The target is a Rieske domain-containing protein from Candidatus Marsarchaeota, and the sequence used may represent just one domain. Its binding site consists mainly of strands and their adjoining loops.

Target sequence: MCTFVRVCSIDELEVDSPFHFERDGRHYIIVRKPYGVFALDGICTHEYAELWRGFVTDDVVTCPLHLSQFNIRTGEVVTPPAEQPLRVYSVEIRGGEVWADLG

Starting nanobody (VHH): DVQLVESGGGSVQAGGSLRLSCAASGKSLSDLLVGWFRQAPGKEREGVAAGNSILGFTYYADSVKGRFTVSLDNAENTVYLQMNSLKPEDTALYYCAARTNFGASTTRAGSYNYWGQGTQVTVSS

Computed backbone of the complex, before any changes:
């Protein structure tokens, strides 16, 4: 079932800077690129690192703890030690506000 | 639901110009990523240009860079494609397309949910 929630204003998103969002005890990152806006789980699947403290290069986010890398479009692991993908979430922009289907 | 209506196609000699329009209804243009696609006979549909005013984003295929310009008029809820220095190779059926998911591919036709009926552009030598 779709459950879109308001995350932030688009103006709060800096390109390639992972934005932290927390709702109902769950953590997410929002990544703005020139060509789109992506929402993913914010906790690394290896050892619970906080991905908003990592960094984005090209189409990947890099975990700050053991440098696992995930594709921001698909959530798939690009570089170990993580072995499980991140969930990705649909993002809409509504009147300049970022909304994500967090389910 | 979103509806898209293209206009402005026609016939022109090589070196000429045309301006295509895509009038959107159902959602504000700022809430959409809008793309232009074209399909020549016997070829696959290809992405030509795209844009969104909130992201400040424009995209152009290499084959049209410097000749085509996309612009968005939020007040008229209309997207334009200005096509200059037209070549016979630009002959195609041109489509306007839109999507609401900002995390999908800009250039893949399958990422777009809403499509116009197309407008024919014919460039003679």
């Amino acid at each position: 079932m779709c459950t879109f929630v308001r995350v932030c204003s688009i103006d709060e998103l800096e390109v390639d800077s992972p934005f932290h969002f927390e709702r109902d005890g769950r953590h997410y990152i929002i990544v703005r690129k020139p060509y789109g806006v992506f929402a993913l789980d914010g906790i690394c699947t290896h050892e619970y690192a906080e991905l908003w403290r990592g960094f984005v290069t090209d189409d990947v986010v890099t975990c700050p703890l053991h440098l696992s890398q995930f594709n921001i479009r698909t959530g798939e692991v690009v570089t170990p030690p993580a072995e499980q993908p991140l969930r990705v979430y649909s993002v809409e922009i509504r009147g300049g506000e970022v909304w994500a289907d967090l389910g | 639901d979103v509806q898209l209506v293209e206009s402005g196609g026609g016939s022109v000699q090589a070196g000429g110009s045309l301006r295509l329009s895509c009038a959107a209804s159902g959602k504000s243009l700022s809430d959409l990523l809008v793309g232009w696609f074209r399909q020549a006979p016997g070829k696959e549909r290809e992405g030509v240009a795209a844009g969104n005013s909130i992201l400040g984003f424009t995209y152009y295929a290499d084959s049209v860079k410097g000749r085509f310009t996309v612009s968005l008029d939020n007040a008229e809820n209309t997207v334009y494609l200005q096509m200059n220095s037209l070549k016979p190779e630009d002959t195609a059926l041109y489509y306007c397309a839109a999507r609401t998911n900002f995390g999908a591919s800009t250039t893949r036709a399958g990422s777009y949910n809403y499509w116009g009926q197309g407008t024919q552009v014919t460039v003679s030598s």

Residues are numbered sequentially along each chain, without an antibody numbering scheme. The site spans target residues Arg32 to Phe38 and Ser90 to Gly96, plus Ile10 from a helix, and all three nanobody binding loops (CDR1, CDR2 and CDR3) reach it. Nothing here is measured: effects on binding are inferred from predicted complexes and the scores of their interfaces. Each variant is built on, and compared with, the best design so far, called the incumbent.

The first variant puts phenylalanine in place of Leu55 in CDR2, and predicted affinity falls sharply. Leucine rests against target Gly36, whereas the variant cannot be placed reliably on the target. Glycine leaves the backbone exposed to close packing, and a rigid ring may fit that surface poorly.

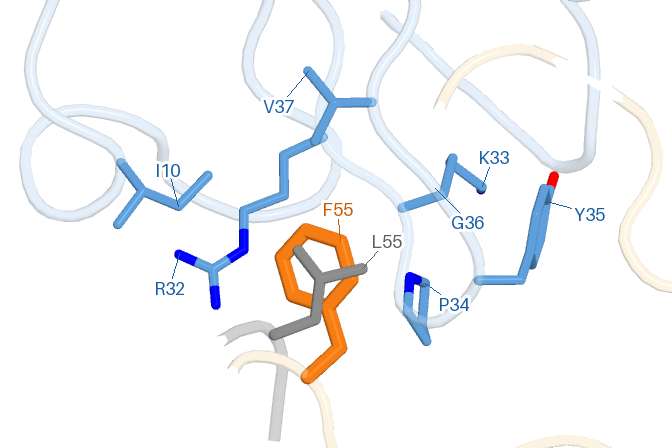
Phenylalanine (orange) in place of Leu55 (gray), with target residues including Tyr35, Gly36 and Val37 in blue. Here and below, any dashes link polar atoms that lie close in one sampled model; the text goes by what most predictions agree on, which may be fewer bonds.

With asparagine in place of Thr100 and tryptophan in place of Gly103, both in CDR3, the nanobody is predicted to bind far worse. Thr100 lies against target Glu92, and Gly103 forms a main-chain hydrogen bond with target Val37. No dependable complex emerges for the variant. Tryptophan could crowd the backbone pairing, but the two effects cannot be separated.

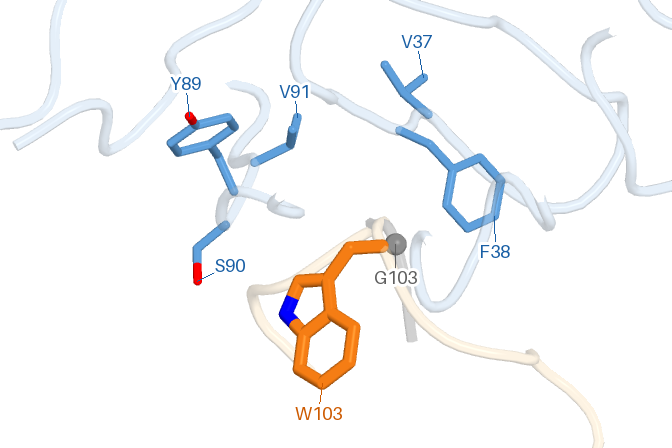
Tryptophan in place of Gly103, with target Val37, Phe38 and Val91.

The next variant combines threonine in place of Leu55, threonine in place of Asn101 and leucine in place of Gly103. It is far inferior by the score, and its position on the target is uncertain. Asn101 only grazes target Ser90 and Val91, so disturbing the contacts of the other two, with target Gly36 and Val37, seems the likelier cause.

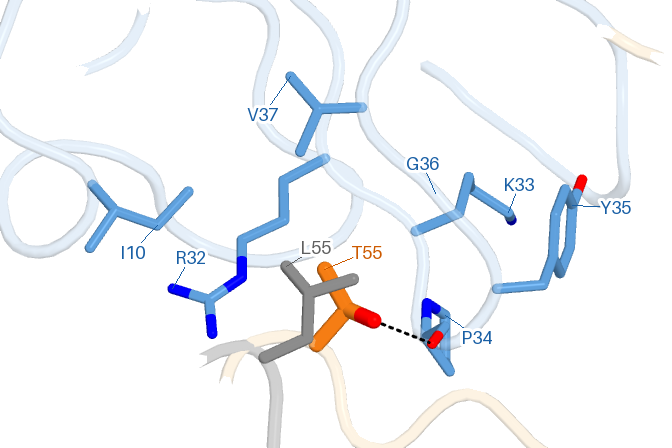
Threonine in place of Leu55, with target Tyr35, Gly36 and Val37.

Isoleucine in place of Leu29, in CDR1, is predicted to be helpful, and this variant becomes the incumbent. Neither side chain touches the target consistently, so the contacts do not explain the gain.

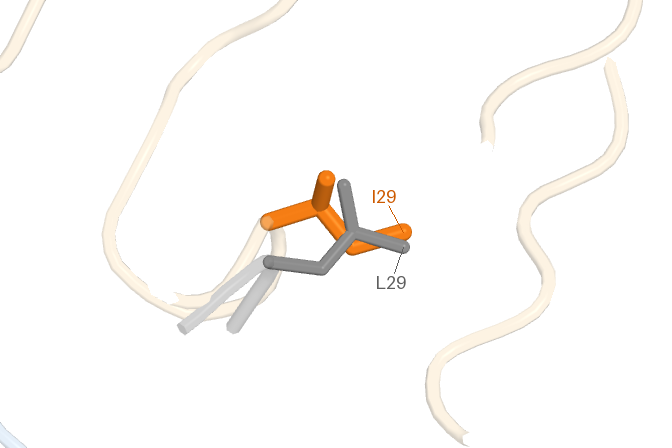
Isoleucine in place of Leu29, with no target residue near enough to draw.

With methionine in place of Val34 in CDR1 and leucine in place of Ile54 in CDR2, predicted affinity rises, and both are kept. Binder position 34 makes no lasting target contact before or after. In the preceding incumbent Ile54 lies against target Ile10 alone, while Leu54 also reaches target Ile93. Bridging these hydrophobic residues may help, although neither substitution is tested alone.

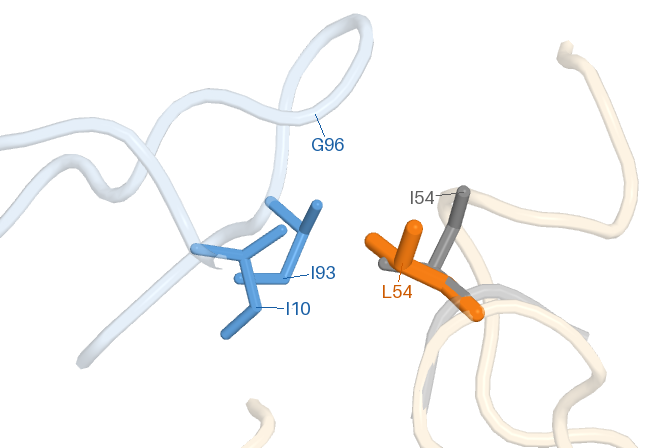
Leucine in place of Ile54, with target Ile10, Ile93 and Gly96.

A variant with valine in place of Leu55 is expected to be a much weaker binder. Leucine now nestles against target Ile10 and Gly36. Valine loses both contacts, leaving a backbone hydrogen bond to target Arg32. It is still hydrophobic, but probably too short to cover the same surface.

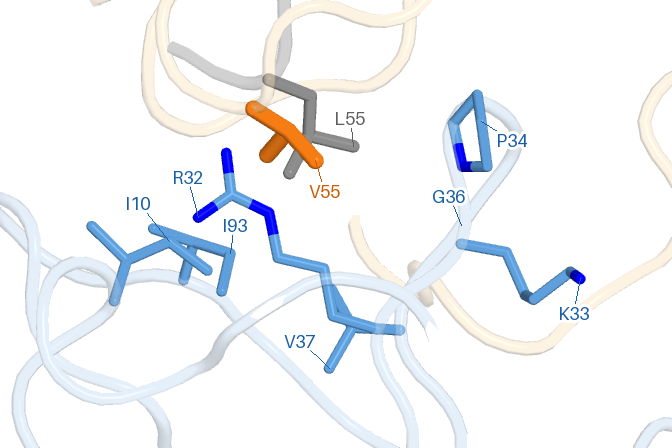
Valine in place of Leu55, with target Ile10, Arg32 and Gly36.

Serine in place of Asp31, in CDR1, is predicted to be very harmful. Aspartate lies against target Ile93 and Arg94 and hydrogen bonds to the backbone of target Gly95. Serine offers only a hydrogen bond to the backbone of target Ile93. Aspartate's longer reach and its negative charge near an arginine plausibly suit this spot.

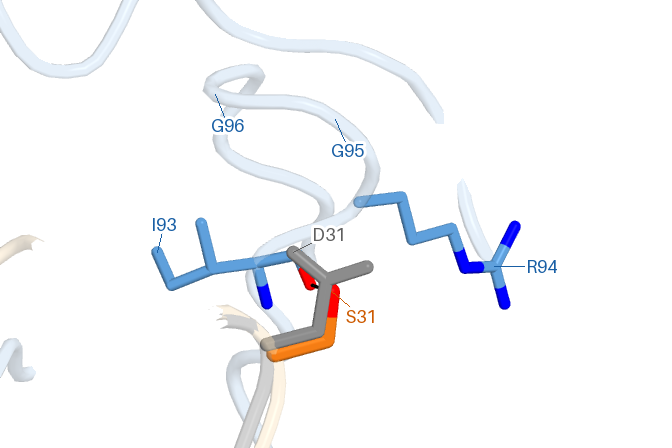
Serine in place of Asp31, with target Ile93, Arg94 and Gly95.

Predicted affinity falls steeply with asparagine in place of Leu55. Leucine's packing against target Ile10 and Gly36 gives way to a complex with no settled arrangement. Asparagine resembles leucine in shape but is polar, which suggests that nonpolar character matters here as well as fit.

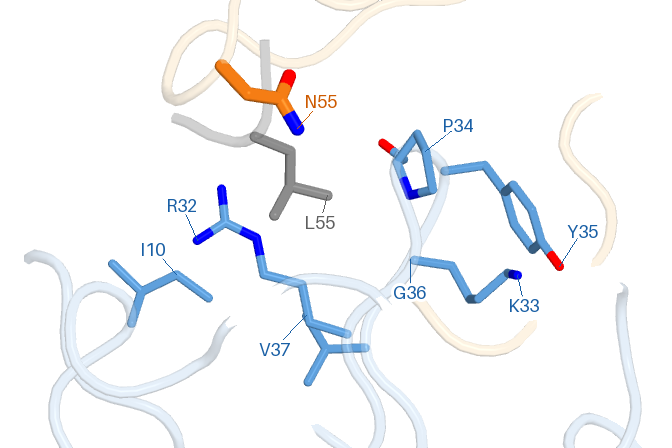
Asparagine in place of Leu55, overlaid on the earlier design's pose, with target Ile10 and Gly36.

With phenylalanine in place of Leu33, in CDR1, the nanobody is predicted to bind better and becomes the incumbent. Leucine scarcely reaches target Tyr35, whereas phenylalanine packs against it, and binder Leu55 and Phe102 both gain packing with target Val37. The larger aromatic side chain appears to fill a gap beside the tyrosine.

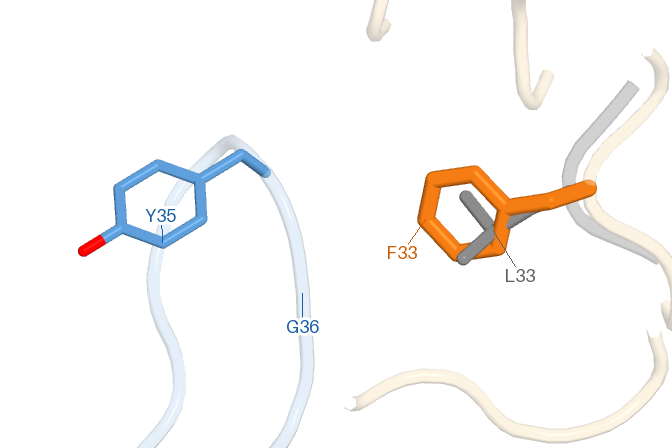
Phenylalanine in place of Leu33, with target Tyr35 and Gly36.

Serine in place of Thr100 is predicted to be harmless but brings no gain, so the incumbent stays. Both residues touch target Glu92 and hydrogen bond to it, implying that threonine's extra methyl group contributes little.

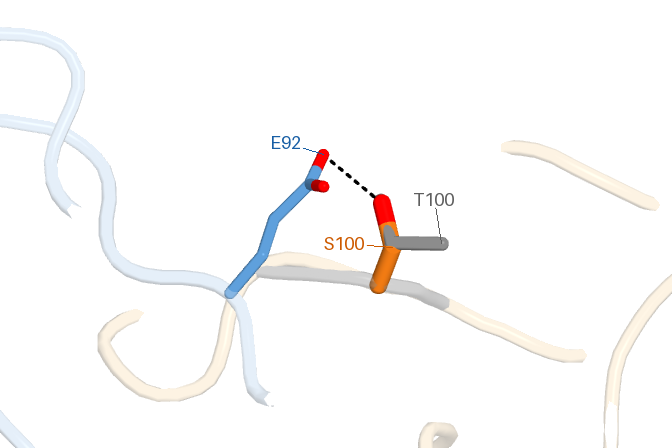
Serine in place of Thr100, with target Glu92.

Another variant carries tyrosine in place of Leu55, arginine in place of Asn101 and aspartate in place of Gly103. Predicted affinity is about unchanged, and the incumbent stays. The nanobody nevertheless shifts on the target. Tyr55 trades leucine's contacts with target Gly36 and Val37 for Ile10, Ile93 and Gly96, with hydrogen bonds to target Arg32 and Gly96. Arg101 only brushes target Ser90, where asparagine packs. Asp103 gives up the backbone pairing with target Val37, lying against target Phe38, Ser90 and Val91 and bonding to the Val91 backbone.

Elsewhere, binder Phe57 gains contact with target Arg32, Gly36 and Val37, while Asp31 loses target Ile93 and Leu54 loses both target isoleucines. Gains and losses seem to cancel.

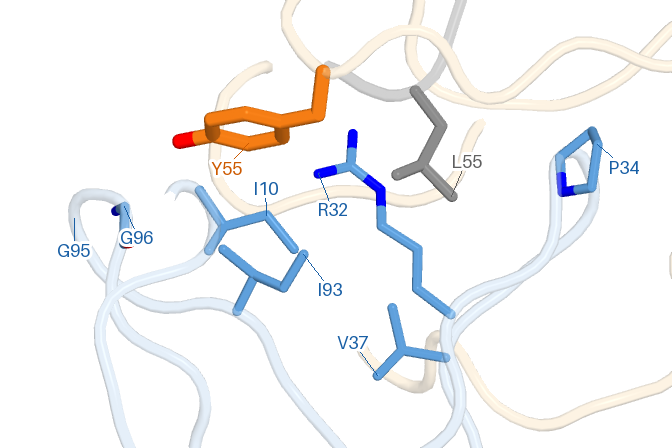
Tyrosine in place of Leu55, with target Ile10, Arg32, Ile93 and Gly96.

Leucine in place of Phe33, serine in place of Thr100 and aspartate in place of Asn113 together give a variant that is inferior by the score. Leu33 hardly meets target Tyr35, Ser100 touches target Glu92 without the hydrogen bond, and binder Leu55 loses target Val37. Position 113, in CDR3, has no stable contact either way. Since serine alone is tolerated, reversing the earlier gain at position 33 is the likeliest cause.

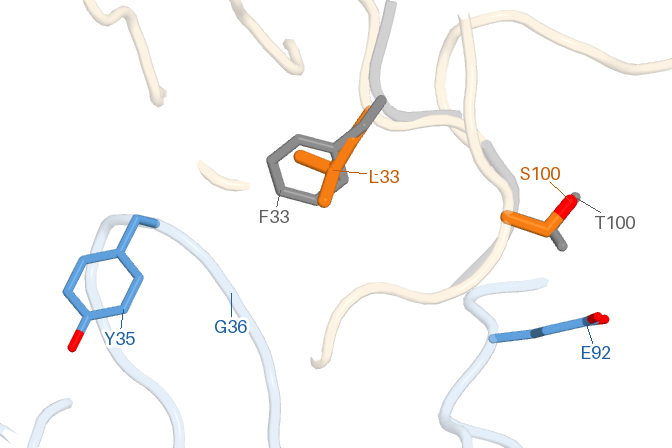
Serine in place of Thr100 and leucine in place of Phe33, with target Tyr35, Gly36 and Glu92.

On its own, tyrosine in place of Leu55 is predicted to be harmful. The same shift recurs: Tyr55 moves onto target Ile10, Ile93 and Gly96, binder Phe57 gains contacts, and Asp31 and Leu54 lose packing. Tyrosine apparently takes over surface that its neighbors already use. The comparison also suggests that Arg101, Asp103 or both offset this cost in the earlier combination.

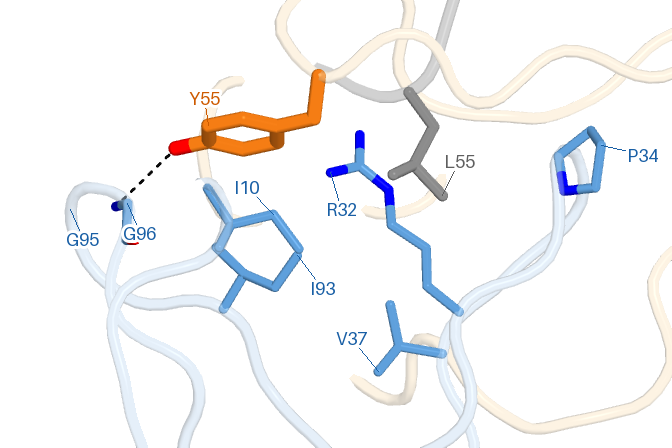
Tyrosine in place of Leu55, with target Ile10, Val37, Ile93 and Gly96.

Aspartate in place of Asn113 leaves predicted affinity about level and is not kept. Neither residue engages the target steadily. This further implicates the loss of Phe33 in the variant that combined these changes with Ser100.

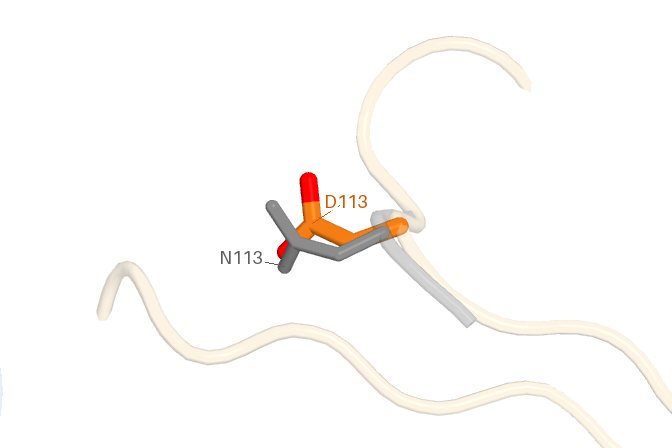
Aspartate in place of Asn113, with no target residue close enough to show.

With arginine in place of Asp31, the nanobody is expected to be a weaker binder. Arginine still touches target Arg94, but sets positive charges side by side and loses the contacts with target Ile93 and Gly95. Binder Leu54 and Leu55 also lose target Ile10 and Val37, respectively. Repulsion probably contributes, though the cost of neutral serine suggests that aspartate's own contacts matter too.

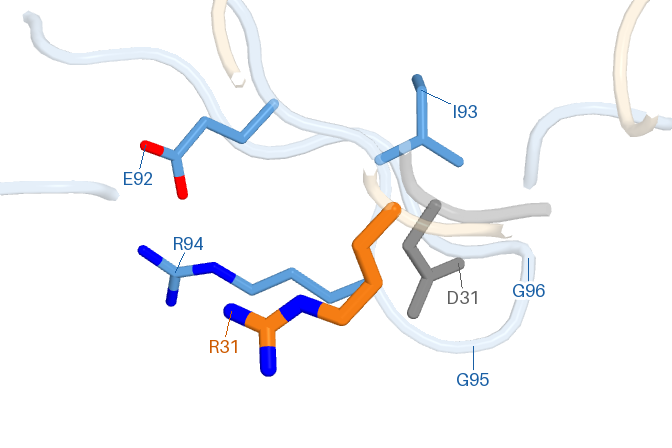
Arginine in place of Asp31, with target Ile93, Arg94 and Gly95.

A CDR3 variant combines leucine in place of Arg99, serine in place of Thr100 and tryptophan in place of Phe102. It is superior by the score and becomes the incumbent. Position 99 has no persistent target contact in either form, and Ser100 now only skims target Val91 and Glu92, losing threonine's hydrogen bond. Trp102 retains phenylalanine's main-chain hydrogen bonds with target Val37 and Val91 and its packing against target Val37 and Ile93. Binder Leu55 exchanges target Val37 for Tyr35, and Leu54 loses target Ile93. The larger ring may cover the hydrophobic surface more fully, but the contacts show no clear cause, and no single substitution can take the credit.

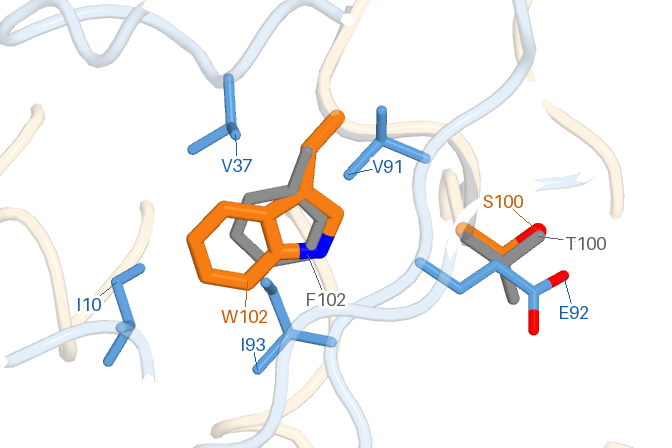
Tryptophan in place of Phe102 and serine in place of Thr100, with target Val37, Val91, Glu92 and Ile93.

This incumbent is the best design overall, carrying Ile29, Phe33, Met34, Leu54, Leu99, Ser100 and Trp102. Its interface is modelled with confidence, and it is predicted to bind far better than the starting nanobody.

Final sequence: DVQLVESGGGSVQAGGSLRLSCAASGKSISDLFMGWFRQAPGKEREGVAAGNSLLGFTYYADSVKGRFTVSLDNAENTVYLQMNSLKPEDTALYYCAALSNWGASTTRAGSYNYWGQGTQVTVSS

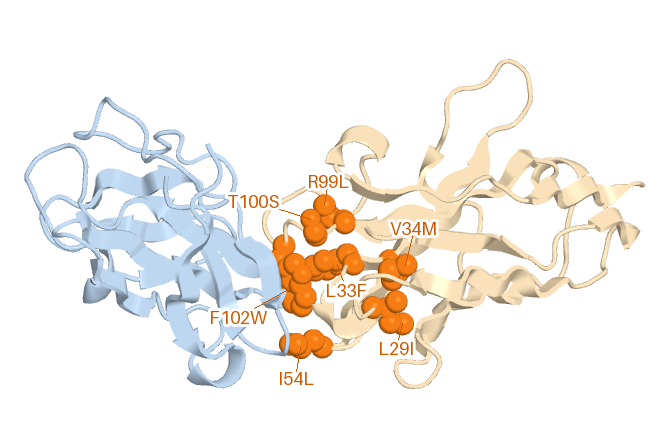
The whole final complex, with the target pale blue, the binder pale orange and side chains that differ from the start as orange spheres.

Against this target, the predictions favor a CDR3 whose backbone at positions 102 and 103 pairs with target Val37 and Val91, with an aromatic side chain at 102 covering target Val37 and Ile93. Beside it, Asn101 meets target Ser90 and the Val91 backbone, and position 100 accepts serine or threonine. In CDR1 they favor aspartate at 31, against target Ile93, Arg94 and Gly95, and phenylalanine at 33, which joins CDR2's Phe57 on target Tyr35. The CDR2 leucines supply nonpolar packing, position 54 on target Ile10 and position 55 on target Tyr35 and Gly36.

The predictions argue against shorter, polar or aromatic replacements for Leu55, against serine or arginine at 31, and against returning to leucine at 33. Bulky hydrophobic residues at 103 are also suspect, although they are tested only alongside other substitutions.